The target was a TipAS antibiotic-recognition domain-containing protein from Planctomycetia, possibly a single domain of it.

Target sequence: MNDAEIIPRSYQKWRECITVRCGFPLTRSFVTARLEELRNPKHPKTSEFAQKYGSEYLQQVISWFEQAERSAS

Starting nanobody (VHH) binder, numbered sequentially along the chain: QVQLVESGGGLVQAGGSLRLSCAASGFTESINVMYWYRQAPGKEREWVAAISLSDGSTRYADSVKGRFTISRDNAKNTVYLQMNSLKPEDTAVYYCNVFILRSGGMIYEYWGQGTQVTVSA

Backbone model:
Amino acid sequence: MNDAEIIPRSYQKWRECITVRCGFPLTRSFVTARLEELRNPKHPKTSEFAQKYGSEYLQQVISWFEQAERSAS
Amino acid sequence: QVQLVESGGGLVQAGGSLRLSCAASGFTESINVMYWYRQAPGKEREWVAAISLSDGSTRYADSVKGRFTISRDNAKNTVYLQMNSLKPEDTAVYYCNVFILRSGGMIYEYWGQGTQVTVSA
């Protein structure tokens, strides 16, 4: 069975994938933890992400988490 | 190596029961929601049921409510689909499905190979 990467192209699609399909609520604590990791260029998975998908998409994902952070209670 | 493996399919008469299993292995990230889908010959794949592995909540397609029950064993990363009062219309290949958020922020979709369920009149 083929695995498929899901590359959302909008905040709404991205948010749906996280909250509905993956099942993670975008709470402040969840978002803060993800941002700490993604903003760390020395973290192995952050550097792997940037190598595979480019630093522009990494910044896009960071900005979507930042947008979610502003909306979190 | 990541895998989703369905099992428990077979041939059963209308009114009968089957229990499907989906075992997830090789995943390094947590799996939070597991889904069952099915695809009958010549038709689009359709959603059947979902279960949250974090709080145990369940959801069902209208066509199976009251007849199918999804359940979990978090220690084994396994979900089950108990199918009762089976109808010929339930004949399909049944697939399990997950979405994974990897720690680098990327989202992946995985499907199992499927298990055939055949319900004879």

All structures and changes in binding were predicted by computation, and none was confirmed by measurement.

With F99M in place, the target was predicted to be engaged better than by the starting design. Phe99, in the binder's CDR3, had rested against target Ile6, Arg21 and Cys22. Met99 kept Arg21 and Cys22 and exchanged Ile6 for Cys17, suggesting that a flexible hydrophobic chain fitted this helical surface better than a rigid ring. Binder Glu109 also gained a salt bridge to target Arg21, and binder Val2 and Tyr110 reached target Met1. The edit was carried forward.

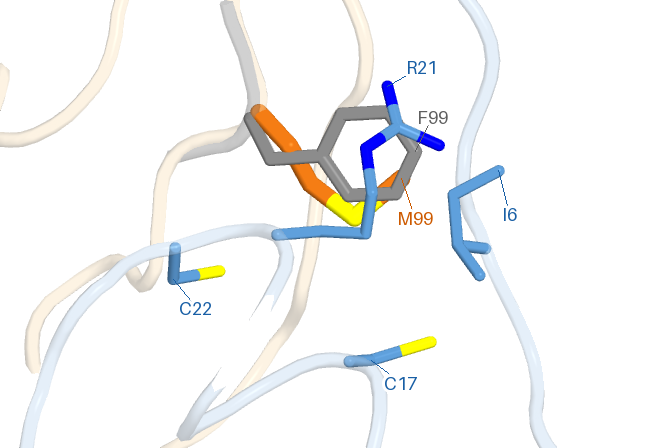
F99M beside target Ile6, Cys17, Arg21 and Cys22, with the old side chain in gray, the new one in orange and target residues in blue. Only one of the repeated predictions is pictured each time, with dashes for its possible hydrogen bonds; some don't hold up in repeat predictions, and the text doesn't count them.

The combination of S30E, N97L, R102N and E109G sent predicted binding far below that of the best design so far. No reliable complex could be modelled. Binder Ser30 and Arg102 had made little or no contact, but Asn97 had hydrogen-bonded to target Arg21. Binder Glu109 had formed a salt bridge with that arginine, packed against target Ile6 and paired its backbone with target Ala4. Removing the polar partners of Arg21 was a plausible cause, although no edit was isolated.

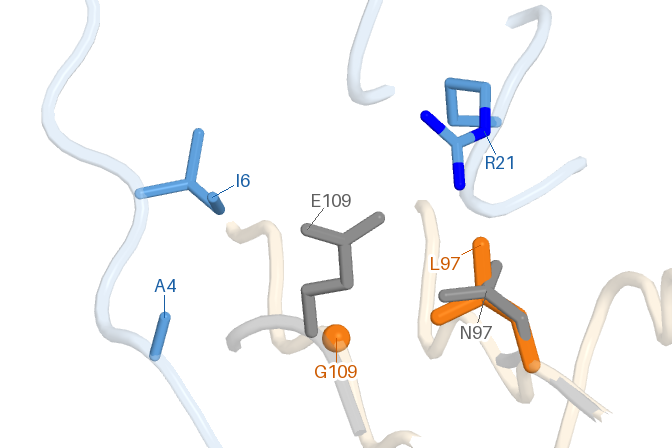
E109G and N97L overlaid on the earlier design's pose, with target Ala4, Ile6 and Arg21.

With L101M, the computed affinity of the binder for the target fell. Leu101 in CDR3 had lain against target Ile18, Cys22 and Phe24. Met101 retained Ile18 and Phe24 but traded Cys22 for Phe30, while binder Ile107 picked up target Cys17. The contacts alone did not explain the decline, though branched leucine may have filled this hydrophobic patch more snugly. Leucine was retained.

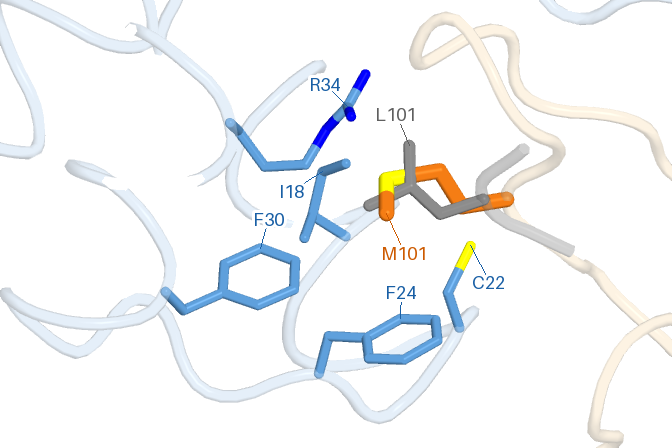
L101M among target Ile18, Cys22, Phe24, Phe30 and Arg34.

A mutant carrying N32D, I100R, G104R and I107L was built from the best design so far. It was predicted to be much the weaker binder and yielded no dependable bound structure. Binder Asn32 had contacted target Gly23 and Phe24, whereas Ile100 and Gly104 had only grazed the target. Binder Ile107 had paired its backbone with target Ile6 and packed against Ile6, Pro8 and Ile18. An arginine at 104 may have been crowded or repelled near target Lys45, and leucine may have fitted poorly at 107, but the effects could not be separated.

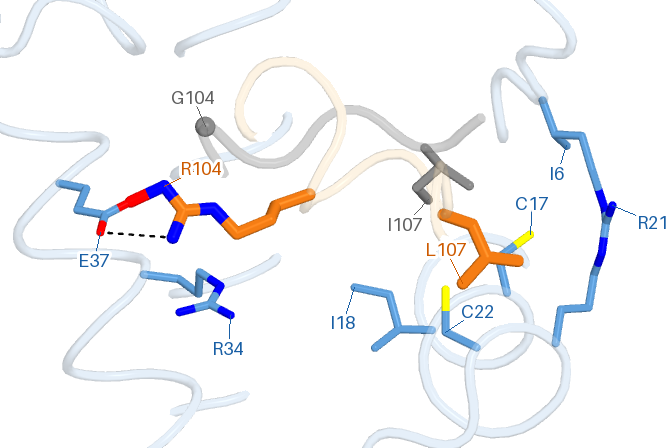
I107L and G104R with target Ile6, Cys17, Ile18, Arg21, Cys22, Arg34 and Glu37.

S30G likely left complex formation unaffected. Neither serine nor glycine at this CDR1 position held a lasting contact with the target. Binder Val2 and Tyr110 lost touch with target Met1, and binder Ile107 with target Pro8, at no evident cost. The edit was not kept.

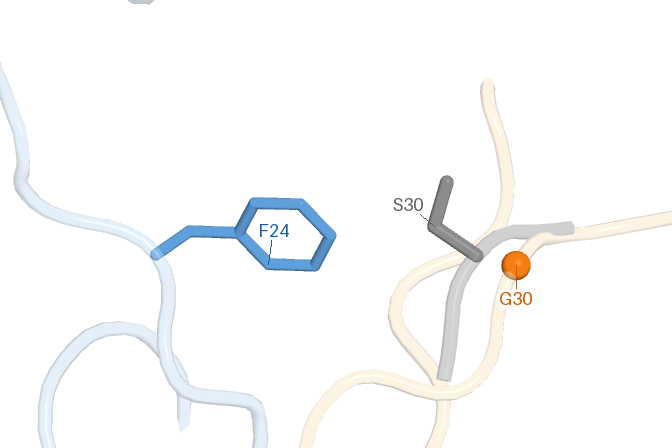
S30G shown with target Phe24.

After M106D, the binder was expected to bind more tightly than the best design so far. Met106 in CDR3 had packed against target Phe49, Tyr53 and Tyr57. Asp106 gave up Tyr57 but stayed against the other rings and hydrogen-bonded to Tyr53, while binder Tyr108 lost its own bond to that tyrosine. The binder's contacts with target Met1 also lapsed. A short carboxylate able to accept a bond from the tyrosine hydroxyl apparently suited this aromatic site better than a purely hydrophobic chain. The edit was carried forward.

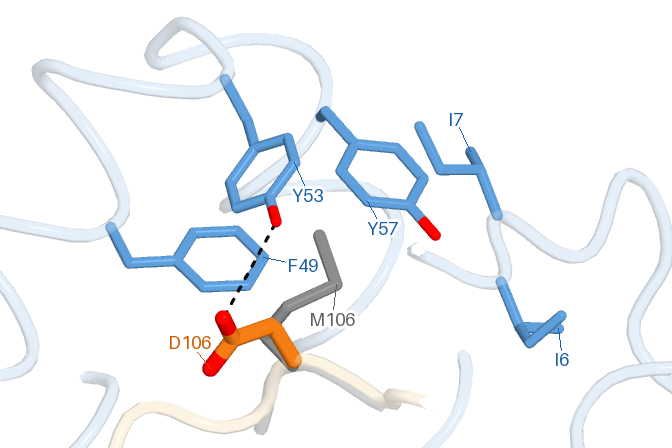
M106D with target Ile6, Ile7, Phe49, Tyr53 and Tyr57.

With S103T in place, the modelled binder engaged the target about as well as the best design so far. Ser103 in CDR3 had only brushed target Glu37 and Lys45. Thr103 formed a hydrogen bond to target Arg34, but through its backbone rather than its new side chain. Binder Arg102 also came close to the similarly charged target Lys52, which may have offset any gain. Serine stayed.

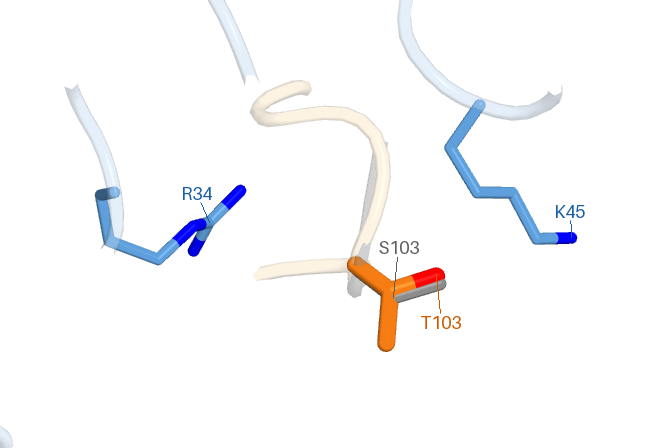
S103T with target Arg34 and Lys45.

V33Y lowered predicted binding relative to the best design so far. Val33 in CDR1 had sat at the fringe of the target stretch from Val20 to Gly23, and Tyr33 packed directly against Val20 and Gly23. The added contact did not account for the decline, although the bulky ring may have been awkward to accommodate where the target helix ends. The edit was dropped.

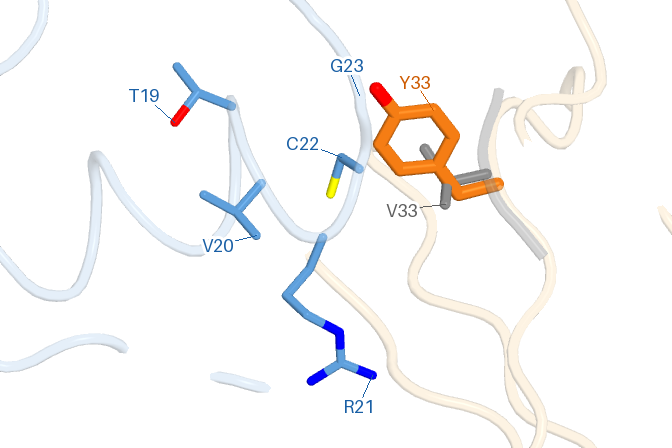
V33Y beside target Thr19, Val20, Arg21, Cys22 and Gly23.

With Y108F, the predicted affinity stayed about where it was. Tyr108 in CDR3 had packed against Ala4 and Glu5 of the target's N-terminal strand and hydrogen-bonded to target Glu5 and Lys52. Phe108 preserved the packing without those bonds, while binder Tyr35 and the Arg102 backbone gained hydrogen bonds to target Arg21 and Arg34, respectively. The hydroxyl thus appeared dispensable, but the edit was not adopted.

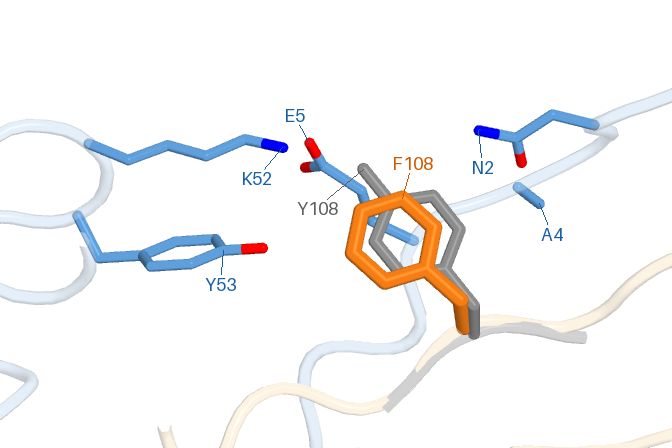
Y108F with target Asn2, Ala4, Glu5, Lys52 and Tyr53.

A mutant combining Y35E, L101K, G105R and Y108Q was made from the best design so far. It was computed to bind far more weakly, with no trustworthy placement on the target. Binder Tyr35 had bonded to the backbone of target Val20 and Arg21, and binder Leu101 had nestled among target Ile18, Cys22, Phe24 and Phe30. Binder Gly105 had lain near target Phe49, and Tyr108 along the target strand. Placing charges against hydrophobic surfaces and removing aromatic rings could both have hurt, and no single edit could be blamed.

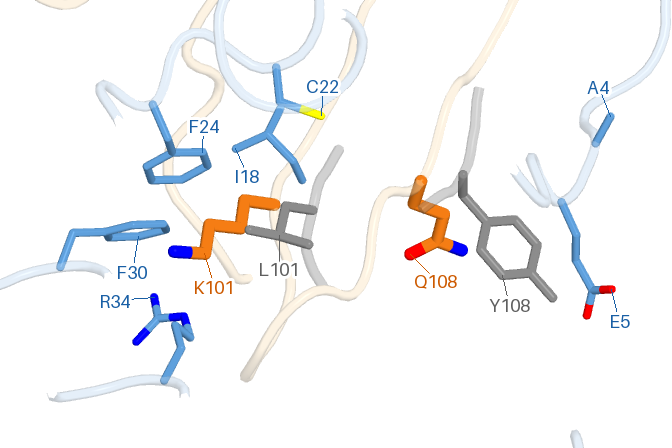
L101K and Y108Q overlaid on the earlier design's pose, with target Ala4, Glu5, Ile18, Cys22, Phe24, Phe30 and Arg34.

Y35G likely disfavored complex formation, and by a large margin. Tyr35 in CDR1 had packed against target Arg21 as well as hydrogen-bonding to the backbone there and at Val20. Glycine could offer neither interaction, and no convincing complex was obtained. Because this edit was made alone, it marked the side chain at 35 as a probable anchor.

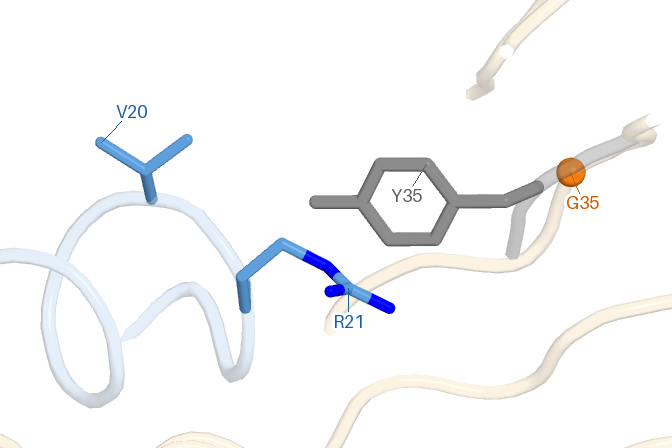
Y35G overlaid on the earlier design's pose, with target Val20 and Arg21.

After N32R, the binder was expected to bind much as before. Asn32 in CDR1 had touched target Gly23 and hydrogen-bonded to the backbone of Cys22 and Gly23. Arg32 kept the Gly23 interactions and added packing against target Phe24, but the Cys22 bond was lost, as was the bond from binder Asp106 to target Tyr53. These changes seemed to balance, and asparagine was retained.

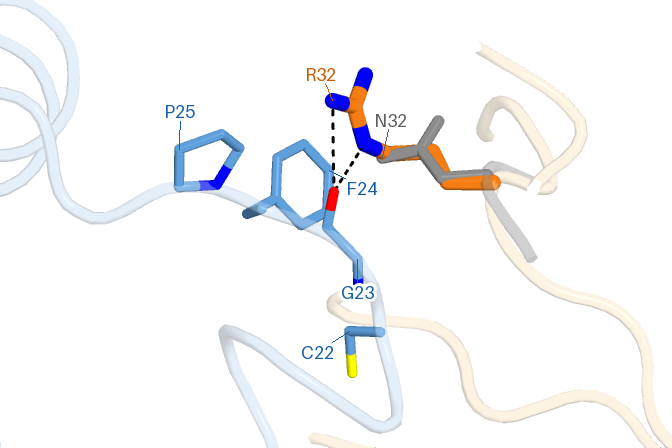
N32R with target Cys22, Gly23, Phe24 and Pro25.

With Y108M in place, the target was predicted to be engaged better than by the best design so far. Met108 lacked the tyrosine's hydrogen bonds to target Glu5 and Lys52, but extended the packing from Ala4 and Glu5 to Asp3. The gain came even though binder Arg102 approached the positive charge of target Lys52. Since phenylalanine had made no difference, a flexible, uncharged chain probably followed the strand better than a ring. The edit was carried forward.

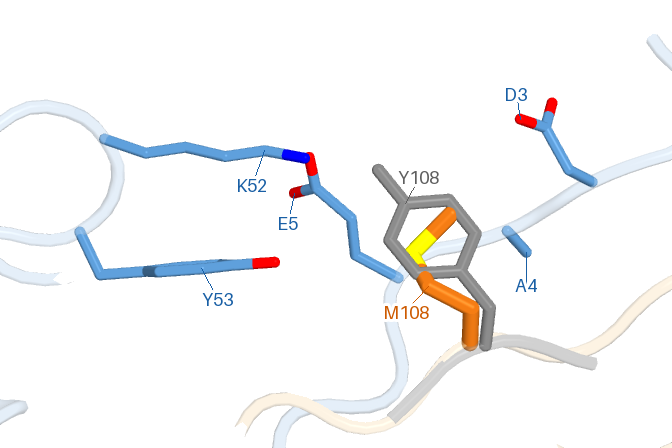
Y108M with target Asp3, Ala4, Glu5, Lys52 and Tyr53.

I107N brought predicted binding far below that of the best design so far. The mutant could not be placed on the target with confidence. Ile107 in CDR3 had packed against target Ile6 and Ile18 while pairing its backbone with Ile6. Asparagine could in principle make the same backbone bond, so the loss probably arose from a polar amide replacing a hydrophobic, strand-favoring side chain.

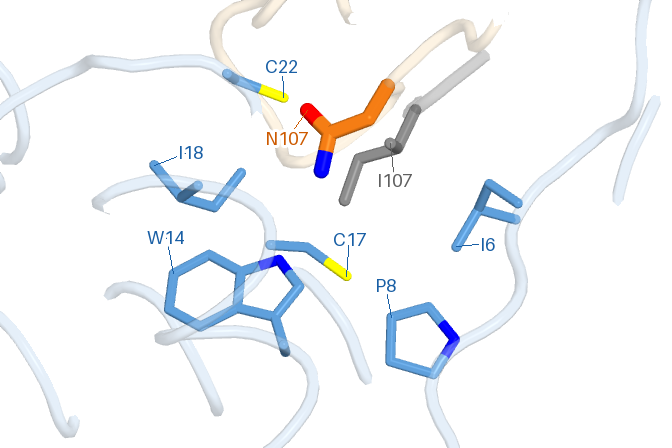
I107N overlaid on the earlier design's pose, with target Ile6, Pro8, Trp14, Cys17, Ile18 and Cys22.

With Y35L, the computed affinity fell steeply. Again, no reliable bound arrangement emerged. Leucine supplied hydrophobic bulk, but it had neither the flat ring that Tyr35 had laid against target Arg21 nor a donor for the backbone of Val20 and Arg21. Hydrophobicity alone therefore seemed insufficient at this binder position.

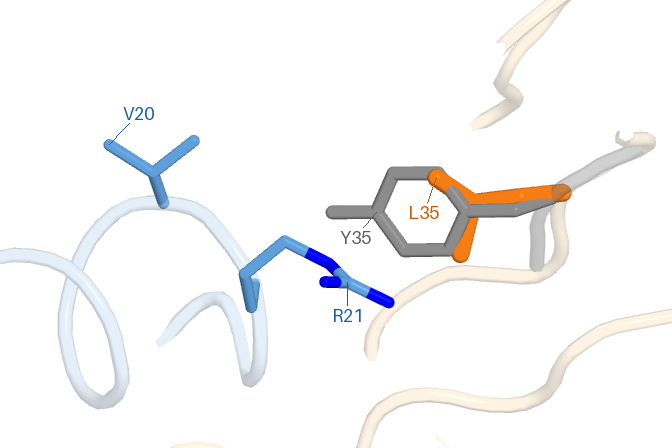
Y35L overlaid on the earlier design's pose, with target Val20 and Arg21.

Y35G was built again, this time from the best design so far, which now carried Met108. It was predicted to be by far the weaker binder and gave no credible complex. The improvement at 108 evidently could not compensate for losing the tyrosine's hold on target Val20 and Arg21.

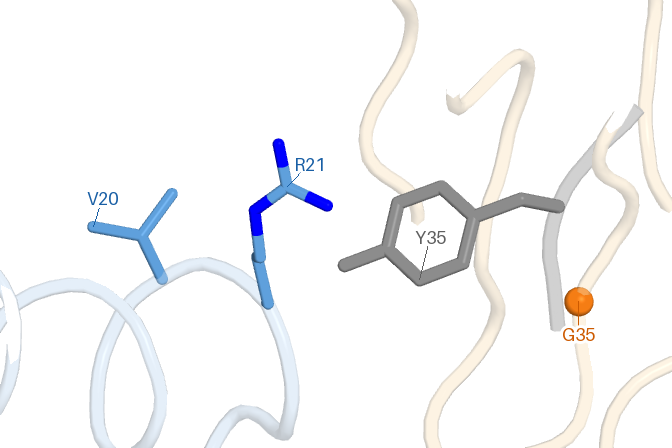
Y35G with target Val20 and Arg21.

M108K likely left complex formation about unchanged. Binder Lys108 formed salt bridges with target Asp3 and Glu5, but lost methionine's packing against Ala4 and lay near the positive target Lys52. Elsewhere, binder Asp106 approached the negative target Glu5, binder Asn32 lost its bond to target Cys22, and binder Arg102 moved away from Lys52. Attraction and repulsion may have cancelled on this surface of mixed charge. Methionine was kept.

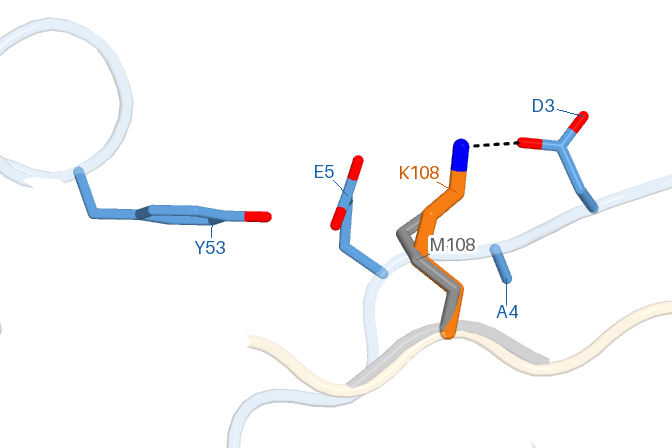
M108K with target Asp3, Ala4, Glu5 and Tyr53.

After Y35W, S103L, G105A and Y110H were introduced together, the binder was expected to bind more tightly than the best design so far. Binder Trp35 packed against target Val20 and Arg21 and kept a hydrogen bond to the Arg21 backbone, consistent with a need for an aromatic donor. Where serine and glycine had made only glancing contact, binder Leu103 packed against target Lys45, Glu48 and Phe49, and binder Ala105 against Leu38 and Phe49. Binder His110 added a hydrogen bond to target Asp3, which tyrosine had only packed against.

Binder Arg102 and Asp106 also gained salt bridges to target Glu48 and Lys52, respectively, and binder Ile107 reached target Cys17. Binder Leu101 lost contact with target Cys22, Phe30 and Arg34. Fuller coverage of the helix bearing Phe49 may have contributed, but no edit could be credited individually. All four were kept.

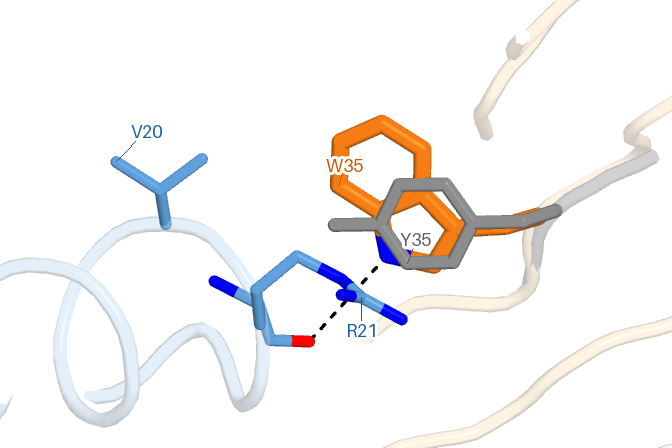
Y35W with target Val20 and Arg21.

This mutant was the best design overall, differing from the start by Y35W, F99M, S103L, G105A, M106D, Y108M and Y110H. It was predicted to bind far better than the starting design, and its interface was modelled with confidence.

Final sequence: QVQLVESGGGLVQAGGSLRLSCAASGFTESINVMWWYRQAPGKEREWVAAISLSDGSTRYADSVKGRFTISRDNAKNTVYLQMNSLKPEDTAVYYCNVMILRLGADIMEHWGQGTQVTVSA

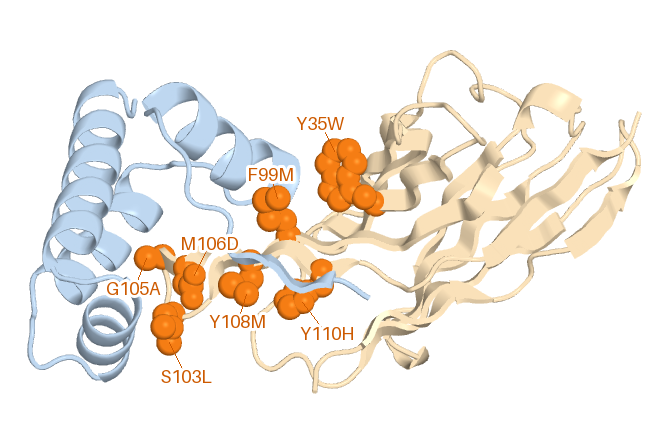
The whole final complex, with the target in pale blue, the binder in pale orange and side chains that differ from the start as orange spheres.

The predictions favored a binder that paired with the target's N-terminal strand and gripped the helix ending at Cys22. The backbones of binder Ile107, Glu109 and framework Trp111 bonded to target Ile6, Ala4 and Asn2, respectively. Position 107 called for a hydrophobic side chain such as isoleucine, and 108 did best with methionine. Target Arg21 was surrounded by binder Asn97, Glu109, Met99 and an aromatic hydrogen-bond donor at 35, either tyrosine or tryptophan. Leucine was preferred to methionine at 101, against target Ile18 and Phe24, and aspartate to methionine at 106, beside target Tyr53 and Lys52. Leu103 and Ala105 against target Phe49, and His110 at target Asp3, were supported only as part of a combination.

The predictions argued against glycine or leucine at binder position 35, asparagine at 107 and tyrosine at 33. Less directly, they disfavored removing the polar partners of target Arg21 or putting charges into the hydrophobic patch around target Ile18. The single edits tried at binder positions 30, 32 and 103 made little difference, and added contacts or salt bridges did not by themselves ensure better predicted binding.